Target, a ferredoxin from Oceanidesulfovibrio: MSKKRVSFSPGGCKMCEACVSLAPECFEIDQDTGMLMQKIEYVDEDLARELCAYCPEDCIEMEDVVEE

Starting antibody Fv: VH: QVQLVETGGGLVQPGGSLRLSCEASEITFSEYVMTWVRQAPGKGLEWVSLISPDGWTLLSDSLKGRFTVSRDNSKNTMNLEMNSLRAGDTAVYYCARGLGDRFSAFDVWGQGTTVTVSS VL: AIQLTQSPSSLSASVGDRVTITCQATHDKVYILNWYQQKPGKAPKLLIYDISTLHTGVPSRFSGSGFGTTFTFTISSLQPEDIATYFCHQVYNRRNIFGPGTKVEIK

The predicted pose of the binder on its target:
Amino acid sequence: MSKKRVSFSPGGCKMCEACVSLAPECFEIDQDTGMLMQKIEYVDEDLARELCAYCPEDCIEMEDVVEE
Amino acid sequence: QVQLVETGGGLVQPGGSLRLSCEASEITFSEYVMTWVRQAPGKGLEWVSLISPDGWTLLSDSLKGRFTVSRDNSKNTMNLEMNSLRAGDTAVYYCARGLGDRFSAFDVWGQGTTVTVSS
Amino acid sequence: AIQLTQSPSSLSASVGDRVTITCQATHDKVYILNWYQQKPGKAPKLLIYDISTLHTGVPSRFSGSGFGTTFTFTISSLQPEDIATYFCHQVYNRRNIFGPGTKVEIK
């Protein structure tokens, strides 16, 4: 299964919580600040594609993982 | 085998309301994303809404404020509450289940229930 | 507005013919692209997901490919049971969008 690197840019995030619902292992709401936090950046390609597709503000991007 | 059955369709006047239900035969219903998709007579498929296993919901932009999706995992049901109905809402309404844990592909579909909005 | 187009809107072909349907997106990056088959009076059936992956039980004569904004669905050898309307489907900006459909008939 191909892994992809997912990056999160919080500046545009509207807190729709799609990413938490899709990938609770990768994203969570910080209980102290109420802000979205990324926990894990390497995910299977199919999940990465869904995260990008469901983010309304393009806050999530995916890229290939190159081992060098 | 997994089956989905939609109920609650019927004839309603413009401005009226209906509640559609989708009942699943499989005990693992609570693990799946569920979706509503409609098809007007002679037309293509139009996505209506989806709901995640934990209750996160998403509706088509044009239907926000009029439709609400919900689920009751203890009863293996998903519901669509439709208000302020218009002639353009006339369609066959299908419920469908996400493929595995996916939000983006739907592999099990019901047979649909027909909603007709007419004076 | 975010849309999918499909070409052709309808086609008629002989049994054994190669059939090709094109789905075109109006925006640049397409992460999710699927294909469904719908026979008259029936619910849609998932054939292909993630551009090119055949769903379980789908005959190998069906295939999908594409990149960028243009995606192709192919039936390598049309069979009588393939009479249906075919829809592409994408998810973009949290909207599920279906193409308008391509009706396939046998001559």
């Amino acid at each position: 299964m191909s892994k992809k690197r997912v990056s999160f840019s919080p500046g545009g995030c509207k807190m729709c919580e799609a990413c938490v619902s899709l990938a609770p292992e990768c994203f969570e709401i910080d209980q102290d600040t109420g802000m979205l936090m990324q926990k894990i950046e390497y995910v299977d390609e199919d999940l990465a594609r869904e995260l990008c597709a469901y983010c309304p503000e393009d806050c999530i991007e995916m890229e290939d993982v190159v081992e060098e | 085998q997994v089956q989905l059955v939609e109920t609650g369709g019927g004839l309603v006047q413009p401005g009226g309301s209906l509640r559609l239900s989708c009942e699943a035969s499989e005990i693992t219903f609570s693990e799946y994303v569920m979706t509503w998709v409609r098809q007007a007579p002679g037309k293509g498929l139009e996505w209506v809404s989806l709901i995640s296993p934990d209750g996160w919901t998403l509706l088509s932009d044009s239907l926000k404020g009029r439709f609400t999706v919900s689920r009751d995992n203890s009863k293996n049901t998903m519901n669509l509450e439709m208000n302020s109905l218009r002639a353009g809402d006339t369609a066959v309404y299908y419920c469908a289940r996400g493929l595995g844990d996916r939000f983006s592909a739907f592999d099990v579909w019901g047979q649909g229930t027909t909603v007709t909005v007419s004076s | 507005a975010i849309q999918l187009t499909q070409s052709p809107s309808s086609l008629s072909a002989s049994v054994g013919d190669r059939v090709t349907i094109t789905c075109q997106a109006t925006h640049d990056k397409v992460y999710i692209l699927n294909w469904y088959q719908q026979k008259p009076g029936k619910a849609p059936k998932l054939l292909i997901y993630d551009i090119s992956t055949l769903h379980t039980g789908v005959p190998s004569r069906f295939s999908g490919s594409g990149f960028g904004t243009t995606f192709t669905f192919t039936i390598s050898s049309l069979q009588p049971e393939d009479i249906a309307t075919y829809f592409c489907h994408q998810v973009y900006n949290r909207r599920n969008i279906f193409g308008p459909g391509t009706k396939v008939e046998i001559k």

The site combines helical residues, including S21, L22, R49, E50, A53 and Y54, with loop residues such as C16, P56 and D58. Antibody residues carry H: or L: for the heavy or light chain, target residues have no prefix, and numbering runs sequentially along each chain. Every structure and binding outcome here is computed, not measured. Each mutant is made from, and compared with, the best design so far.

## Mutant 1: L:N93R

L:N93, in CDR-L3, hydrogen-bonds backbone to backbone with A53 and rests against P56. What does arginine do here?

Prediction: a gain. Arginine keeps those contacts and adds a salt bridge to D58, the likely source of the benefit. This becomes the best design so far.

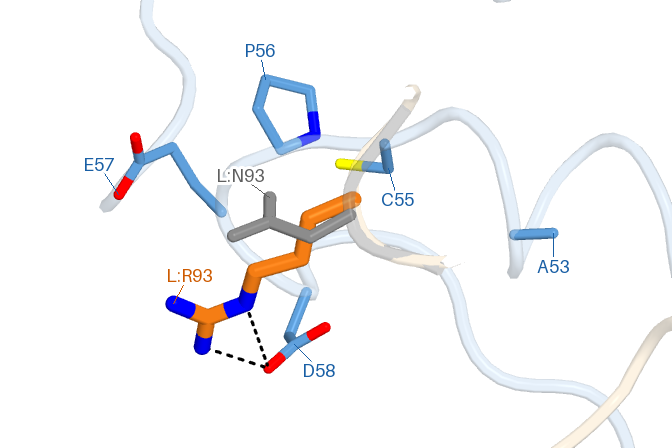
L:N93R near A53, P56 and D58, with the old side chain gray, the new one orange and target residues blue. The close-ups each come from a single predicted structure, whose polar contacts are dashed; the discussion ignores those that don't recur across predictions.

## Mutant 2: L:Y31M + L:R93N

L:Y31, in CDR-L1, lies against R49, C52, A53 and M62, while L:R93 pairs with D58. How do methionine and a return to asparagine fare?

Prediction: a loss. Methionine no longer packs against A53, and the D58 salt bridge disappears. Undoing the earlier gain could explain this alone, so methionine's share is unclear.

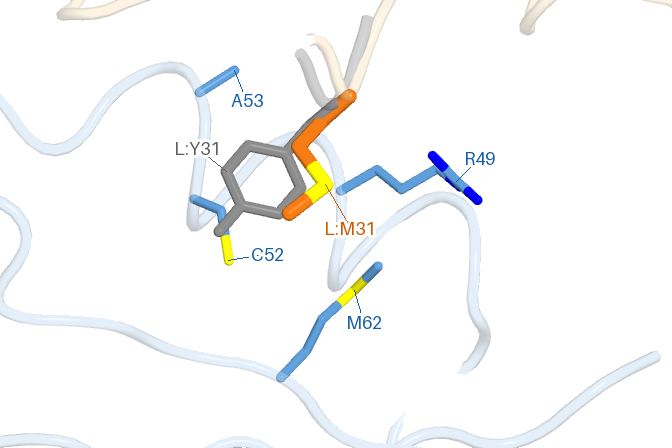
L:Y31M with R49, C52, A53 and M62.

## Mutant 3: L:I32L + L:V91M

L:I32 touches R49 and E50, and L:V91 sits against A53 and Y54. Can other hydrophobic side chains stand in?

Prediction: a large loss, with no reliable bound structure. Both edits remove a branch near the backbone, so shape may matter more than hydrophobicity, though either could be responsible.

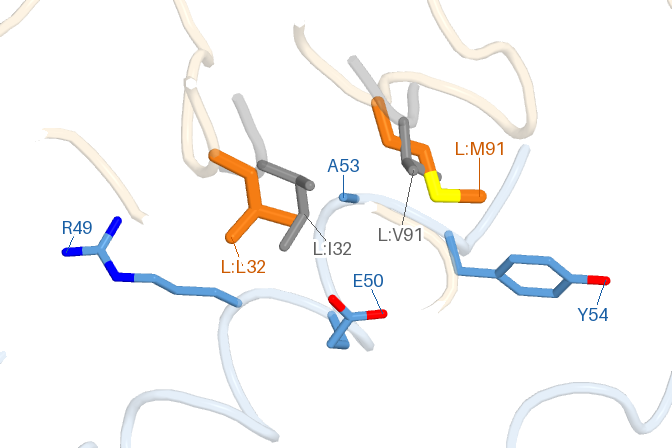
L:I32L + L:V91M with R49, E50, A53 and Y54.

## Mutant 4: H:F103P + L:Y92H

H:F103, in CDR-H3, nestles against S21, L22 and Y54, and its backbone hydrogen-bonds to E50 and Y54. L:Y92 only grazes A53 and D58. What happens with proline and histidine?

Prediction: the pair is severely damaging, and its placement on the target becomes uncertain. Proline is the likelier culprit, since it removes the aromatic ring and cannot donate a backbone hydrogen bond.

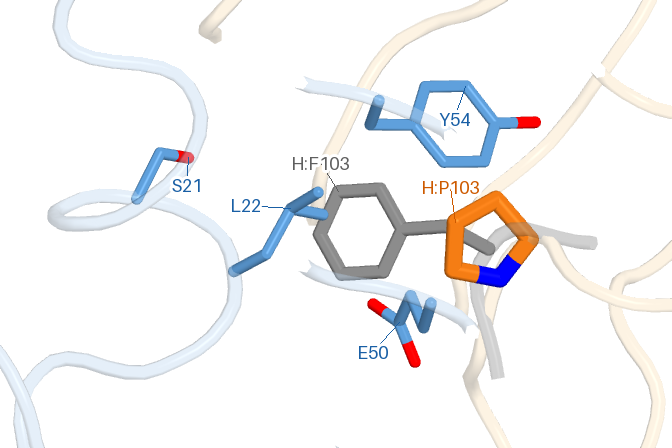
H:F103P with S21, L22, E50 and Y54.

## Mutant 5: H:F103L + L:I32V

These edits shrink H:F103, beside L22 and Y54, and L:I32, beside R49 and E50. Are leucine and valine enough?

Prediction: a large loss, without a dependable binding geometry. Leucine may not fill the space of a flat ring, but this pair cannot separate that effect from valine's.

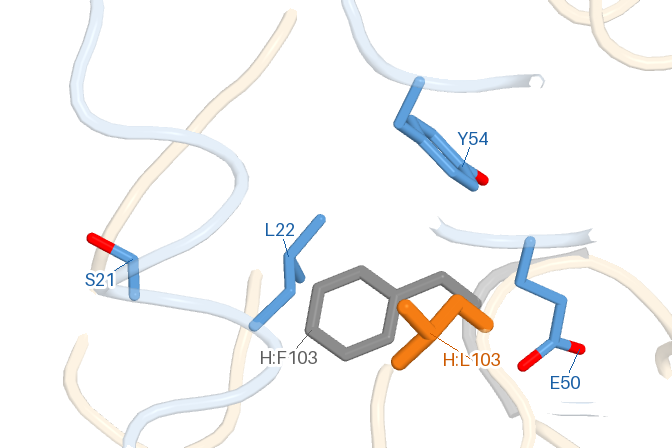
H:F103L with S21, L22, E50 and Y54.

## Mutant 6: L:H55Y

L:H55, in CDR-L2, has no consistent contact with the target. Does tyrosine change anything?

Prediction: the edit is harmless but brings no gain. Tyrosine makes no lasting contact either, probably because it is too far away. Histidine stays.

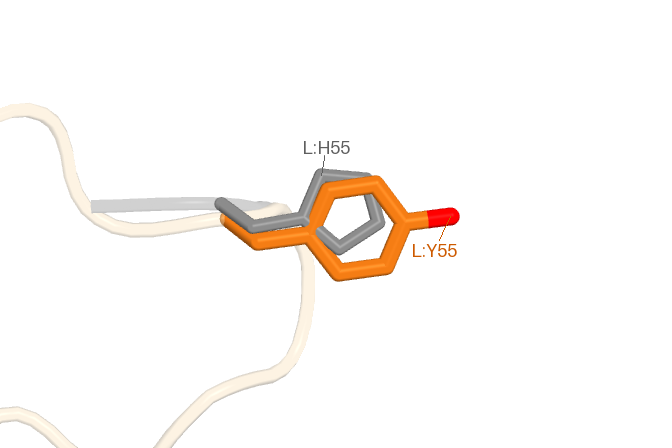
L:H55Y, with no target residue close enough to draw.

## Mutant 7: H:L50M + H:D54G

In CDR-H2, H:L50 leans on Y54 and H:D54 brushes S21. What comes of methionine and glycine?

Prediction: together they are harmful. Methionine still meets Y54, but glycine loses touch with the target and nearby H:S52 loses its hydrogen bond to S21. Glycine may loosen the loop, though methionine could also contribute.

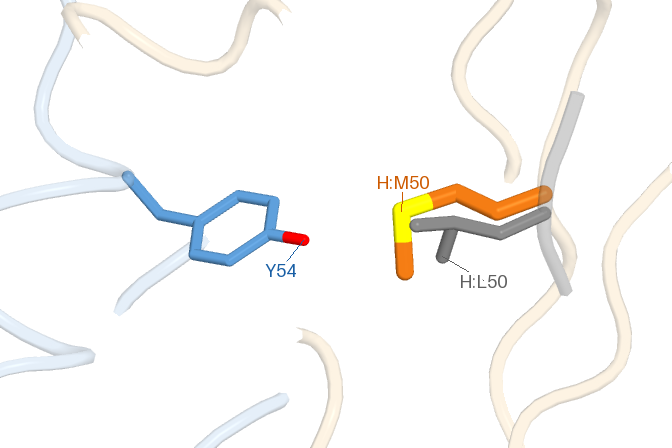
H:L50M beside Y54.

## Mutant 8: L:Y92S + L:R93S

L:Y92 skims A53 and D58, while L:R93 contacts A53 and P56 and pairs with D58. How does serine do at both positions?

Prediction: the pair is tolerated, with no real change. L:S92 packs against A53. L:S93 keeps the A53 backbone bond, touches Y54 and hydrogen-bonds to its backbone. These contacts may offset the lost salt bridge. The best design so far stands.

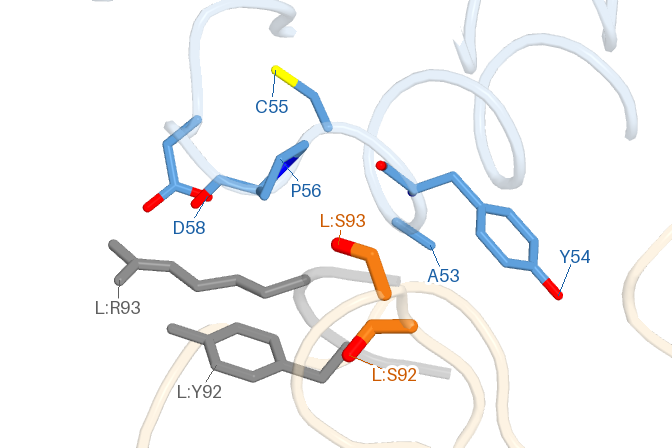
L:Y92S + L:R93S with A53, Y54, P56 and D58.

## Mutant 9: L:V91A + L:R93M

L:V91 packs against A53 and Y54, and L:R93 reaches D58. What follows from trimming one and removing the other's charge?

Prediction: a large loss, leaving no trustworthy complex. Position L:93 has managed without a charge before, so suspicion falls on alanine leaving a gap, although methionine is not cleared.

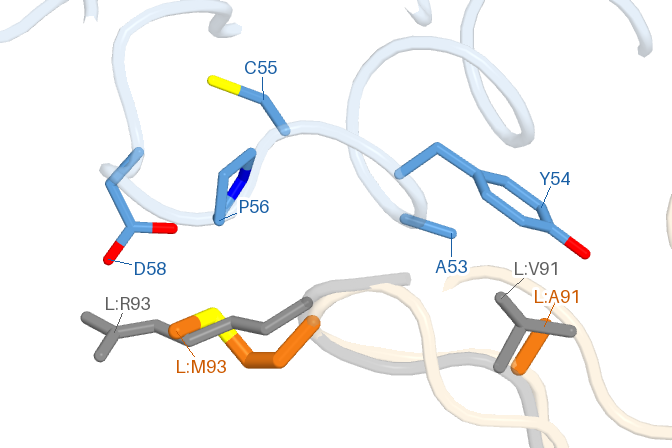
L:V91A + L:R93M with A53, Y54, P56 and D58.

## Mutant 10: L:V91Y

Here only L:V91, against A53 and Y54, changes. How does an aromatic ring suit this spot?

Prediction: tyrosine is severely damaging, and no convincing bound arrangement emerges. It probably crowds the target helix. Along with the methionine and alanine mutants, this suggests a space closely fitted to valine.

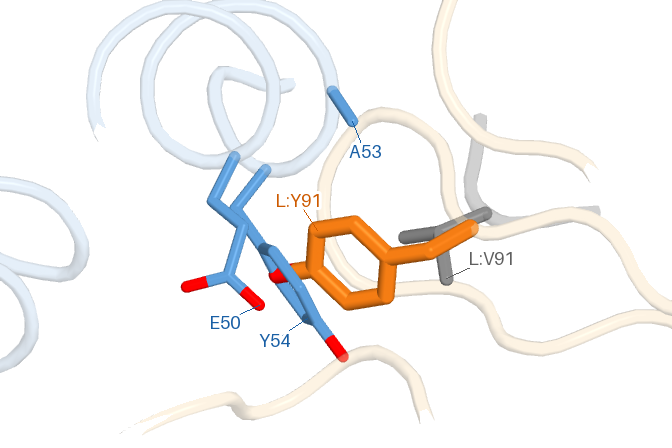
L:V91Y laid onto the earlier design's pose, with E50, A53 and Y54.

## Mutant 11: H:L50Y

H:L50 is among the side chains surrounding Y54. What if it becomes tyrosine?

Prediction: a loss. Tyrosine still touches Y54, but H:L58 stops packing there and L:N96 loses its hydrogen bond to it. New contacts from H:F103 to L47 and E50, and from L:R94 to C16, do not compensate. The ring seems to disturb the fit around Y54.

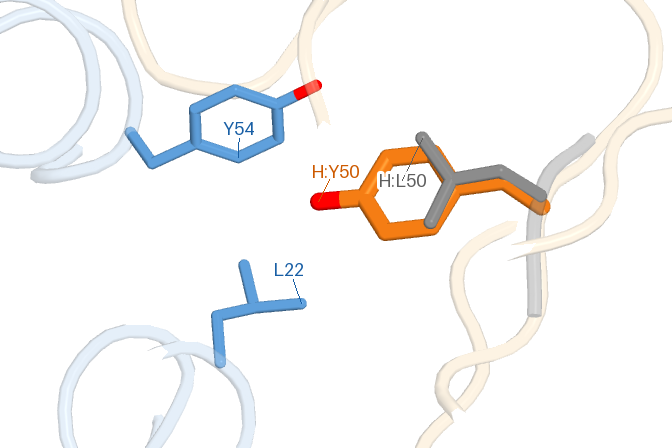
H:L50Y with L22 and Y54.

## Mutant 12: L:Y92V + L:R94N

L:Y92 lies at the fringe of A53 and D58. L:R94 bonds backbone to backbone with A53 and rests on Y54 and P56. What do smaller residues do?

Prediction: the pair is advantageous. Valine just grazes A53, and asparagine preserves the old contacts. Between them, L:R93 gains a salt bridge to E57, a hydrogen bond to the P56 backbone and packing against D58. Less bulky neighbors may let it settle onto this acidic loop. Both edits are carried forward.

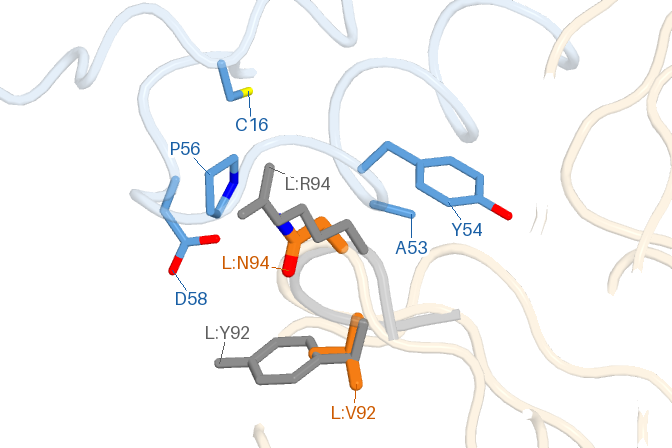
L:Y92V + L:R94N with A53, Y54, P56 and D58.

## Mutant 13: H:P53S + L:I32V

H:P53 has no regular target contact, while L:I32 touches R49 and E50. How do serine and valine compare?

Prediction: essentially no change, and neither edit is kept. Serine stays clear of the target, and valine holds R49 but releases E50. That valine is tolerated here points to H:F103L as the main problem in mutant 5.

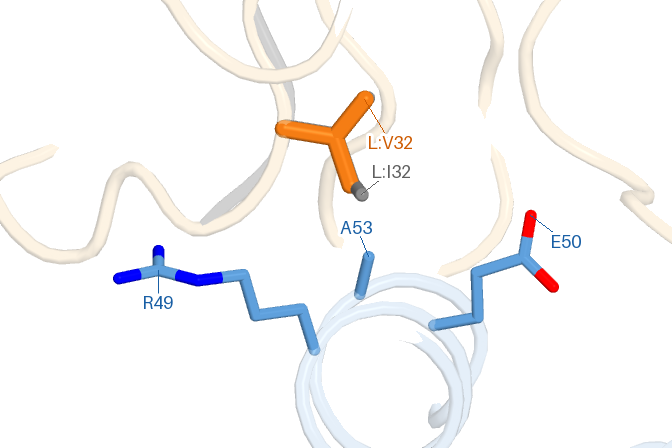
L:I32V with R49, E50 and A53.

## Mutant 14: H:D101R + H:A105V

In CDR-H3, H:D101 lightly touches E50, and H:A105 makes no stable contact. What is the effect of a charge reversal plus a larger side chain?

Prediction: the combination is helpful. Arginine only brushes L22, E25 and E50, and valine stays off the target. H:R102 gives up packing on D46 and forms a salt bridge with E50. Positive charge plausibly suits this acidic patch, but valine might also shape the loop. Both edits join the best design so far.

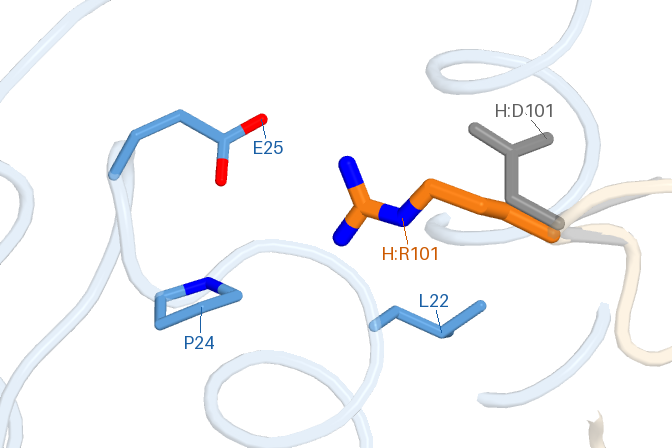
H:D101R with L22, P24 and E25.

## Mutant 15: H:L50F + H:W56D

H:L50 touches Y54. H:W56 covers E17, A18 and S21 and hydrogen-bonds to the C16 backbone. Can phenylalanine and aspartate take their places?

Prediction: a large loss. Phenylalanine still meets Y54, but aspartate offers only a hydrogen bond to S21, which loses its contacts with H:S52, H:D54 and H:F103. New light-chain links to D58 and E61 do not compensate. Trading a broad ring for a negative charge near E17 is probably costly, and phenylalanine may add crowding.

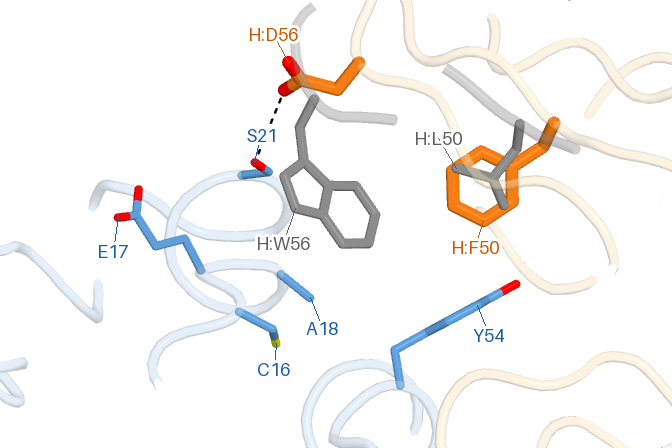
H:L50F + H:W56D with C16, E17, A18, S21 and Y54.

## Mutant 16: L:N94S

L:N94 shares a backbone hydrogen bond with A53 and lies against Y54 and P56. Does serine behave differently?

Prediction: the edit is tolerated, with no clear gain. All those contacts persist, suggesting that this position works largely through its backbone. Asparagine is retained.

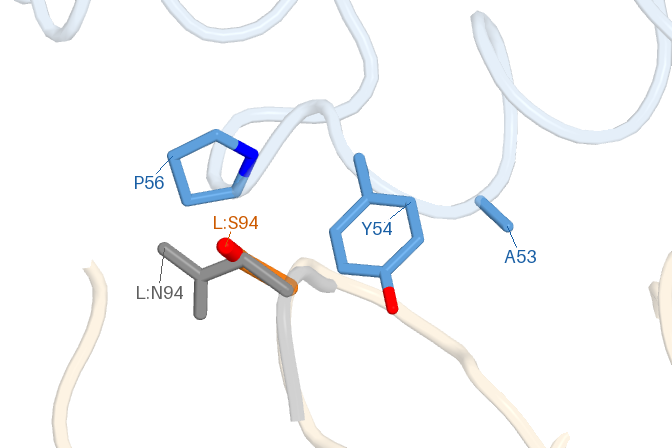
L:N94S with A53, Y54 and P56.

## Mutant 17: L:Y31W + L:I32P

L:Y31 spans R49, C52, A53 and M62 and bonds to R49 through its backbone. L:I32 also touches R49. How do tryptophan and proline fit?

Prediction: they are damaging. Proline still contacts R49, but tryptophan keeps only A53, and the backbone bond is gone. Either the larger ring or the constrained backbone could displace the loop.

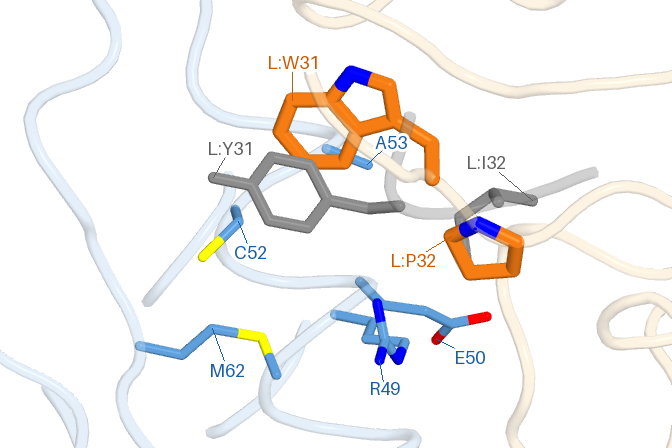
L:Y31W + L:I32P with R49, E50, C52, A53 and M62.

## Mutant 18: H:R102I

H:R102 packs against E50 and forms a salt bridge with it. What does isoleucine do instead?

Prediction: a loss. Isoleucine scarcely reaches E50 and cannot pair with its charge, so arginine's length and charge probably both matter.

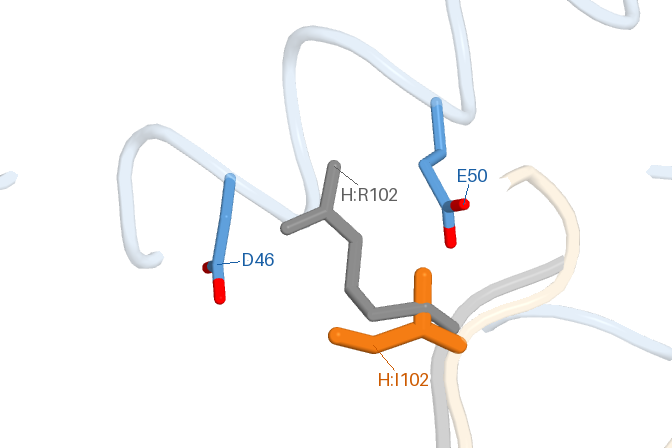
H:R102I with D46 and E50.

## What this target wants

The best design overall is mutant 14, carrying L:Y92V + L:N93R + L:R94N + H:D101R + H:A105V. It shows a large predicted gain over the start, with moderate confidence in the modelled interface.

Final sequence: VH: QVQLVETGGGLVQPGGSLRLSCEASEITFSEYVMTWVRQAPGKGLEWVSLISPDGWTLLSDSLKGRFTVSRDNSKNTMNLEMNSLRAGDTAVYYCARGLGRRFSVFDVWGQGTTVTVSS VL: AIQLTQSPSSLSASVGDRVTITCQATHDKVYILNWYQQKPGKAPKLLIYDISTLHTGVPSRFSGSGFGTTFTFTISSLQPEDIATYFCHQVVRNRNIFGPGTKVEIK

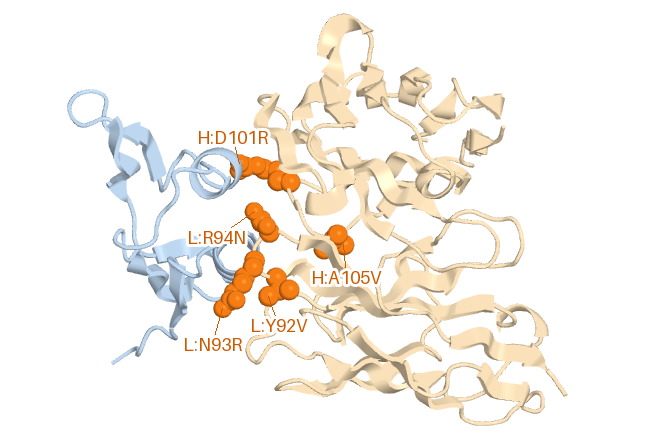
The final complex, with the target pale blue, the antibody pale orange and side chains that differ from the start as orange spheres.

The predictions favor a snug fit around A53 and Y54: phenylalanine at H:103, valine at L:91 and leucine at H:50, supported by H:L58 and a hydrogen bond from L:N96. On either side, they favor keeping the aromatic rings of H:W56, over A18 and S21, and L:Y31, across R49, C52 and M62, though these were changed only in pairs.

Acidic patches appear to welcome arginine, at H:102 for E50, at L:93 for D58 and possibly at H:101. The modelled interface also retains hydrogen bonds from H:S104 to E50, from H:S52 and H:D54 to S21, and from the CDR-L3 backbone to A53.

There is room for smaller residues at L:92 and L:94, and for valine at L:32. The predictions argue against resizing L:V91, putting a ring at H:50, stripping the rings from H:F103 or H:W56, or making H:R102 hydrophobic.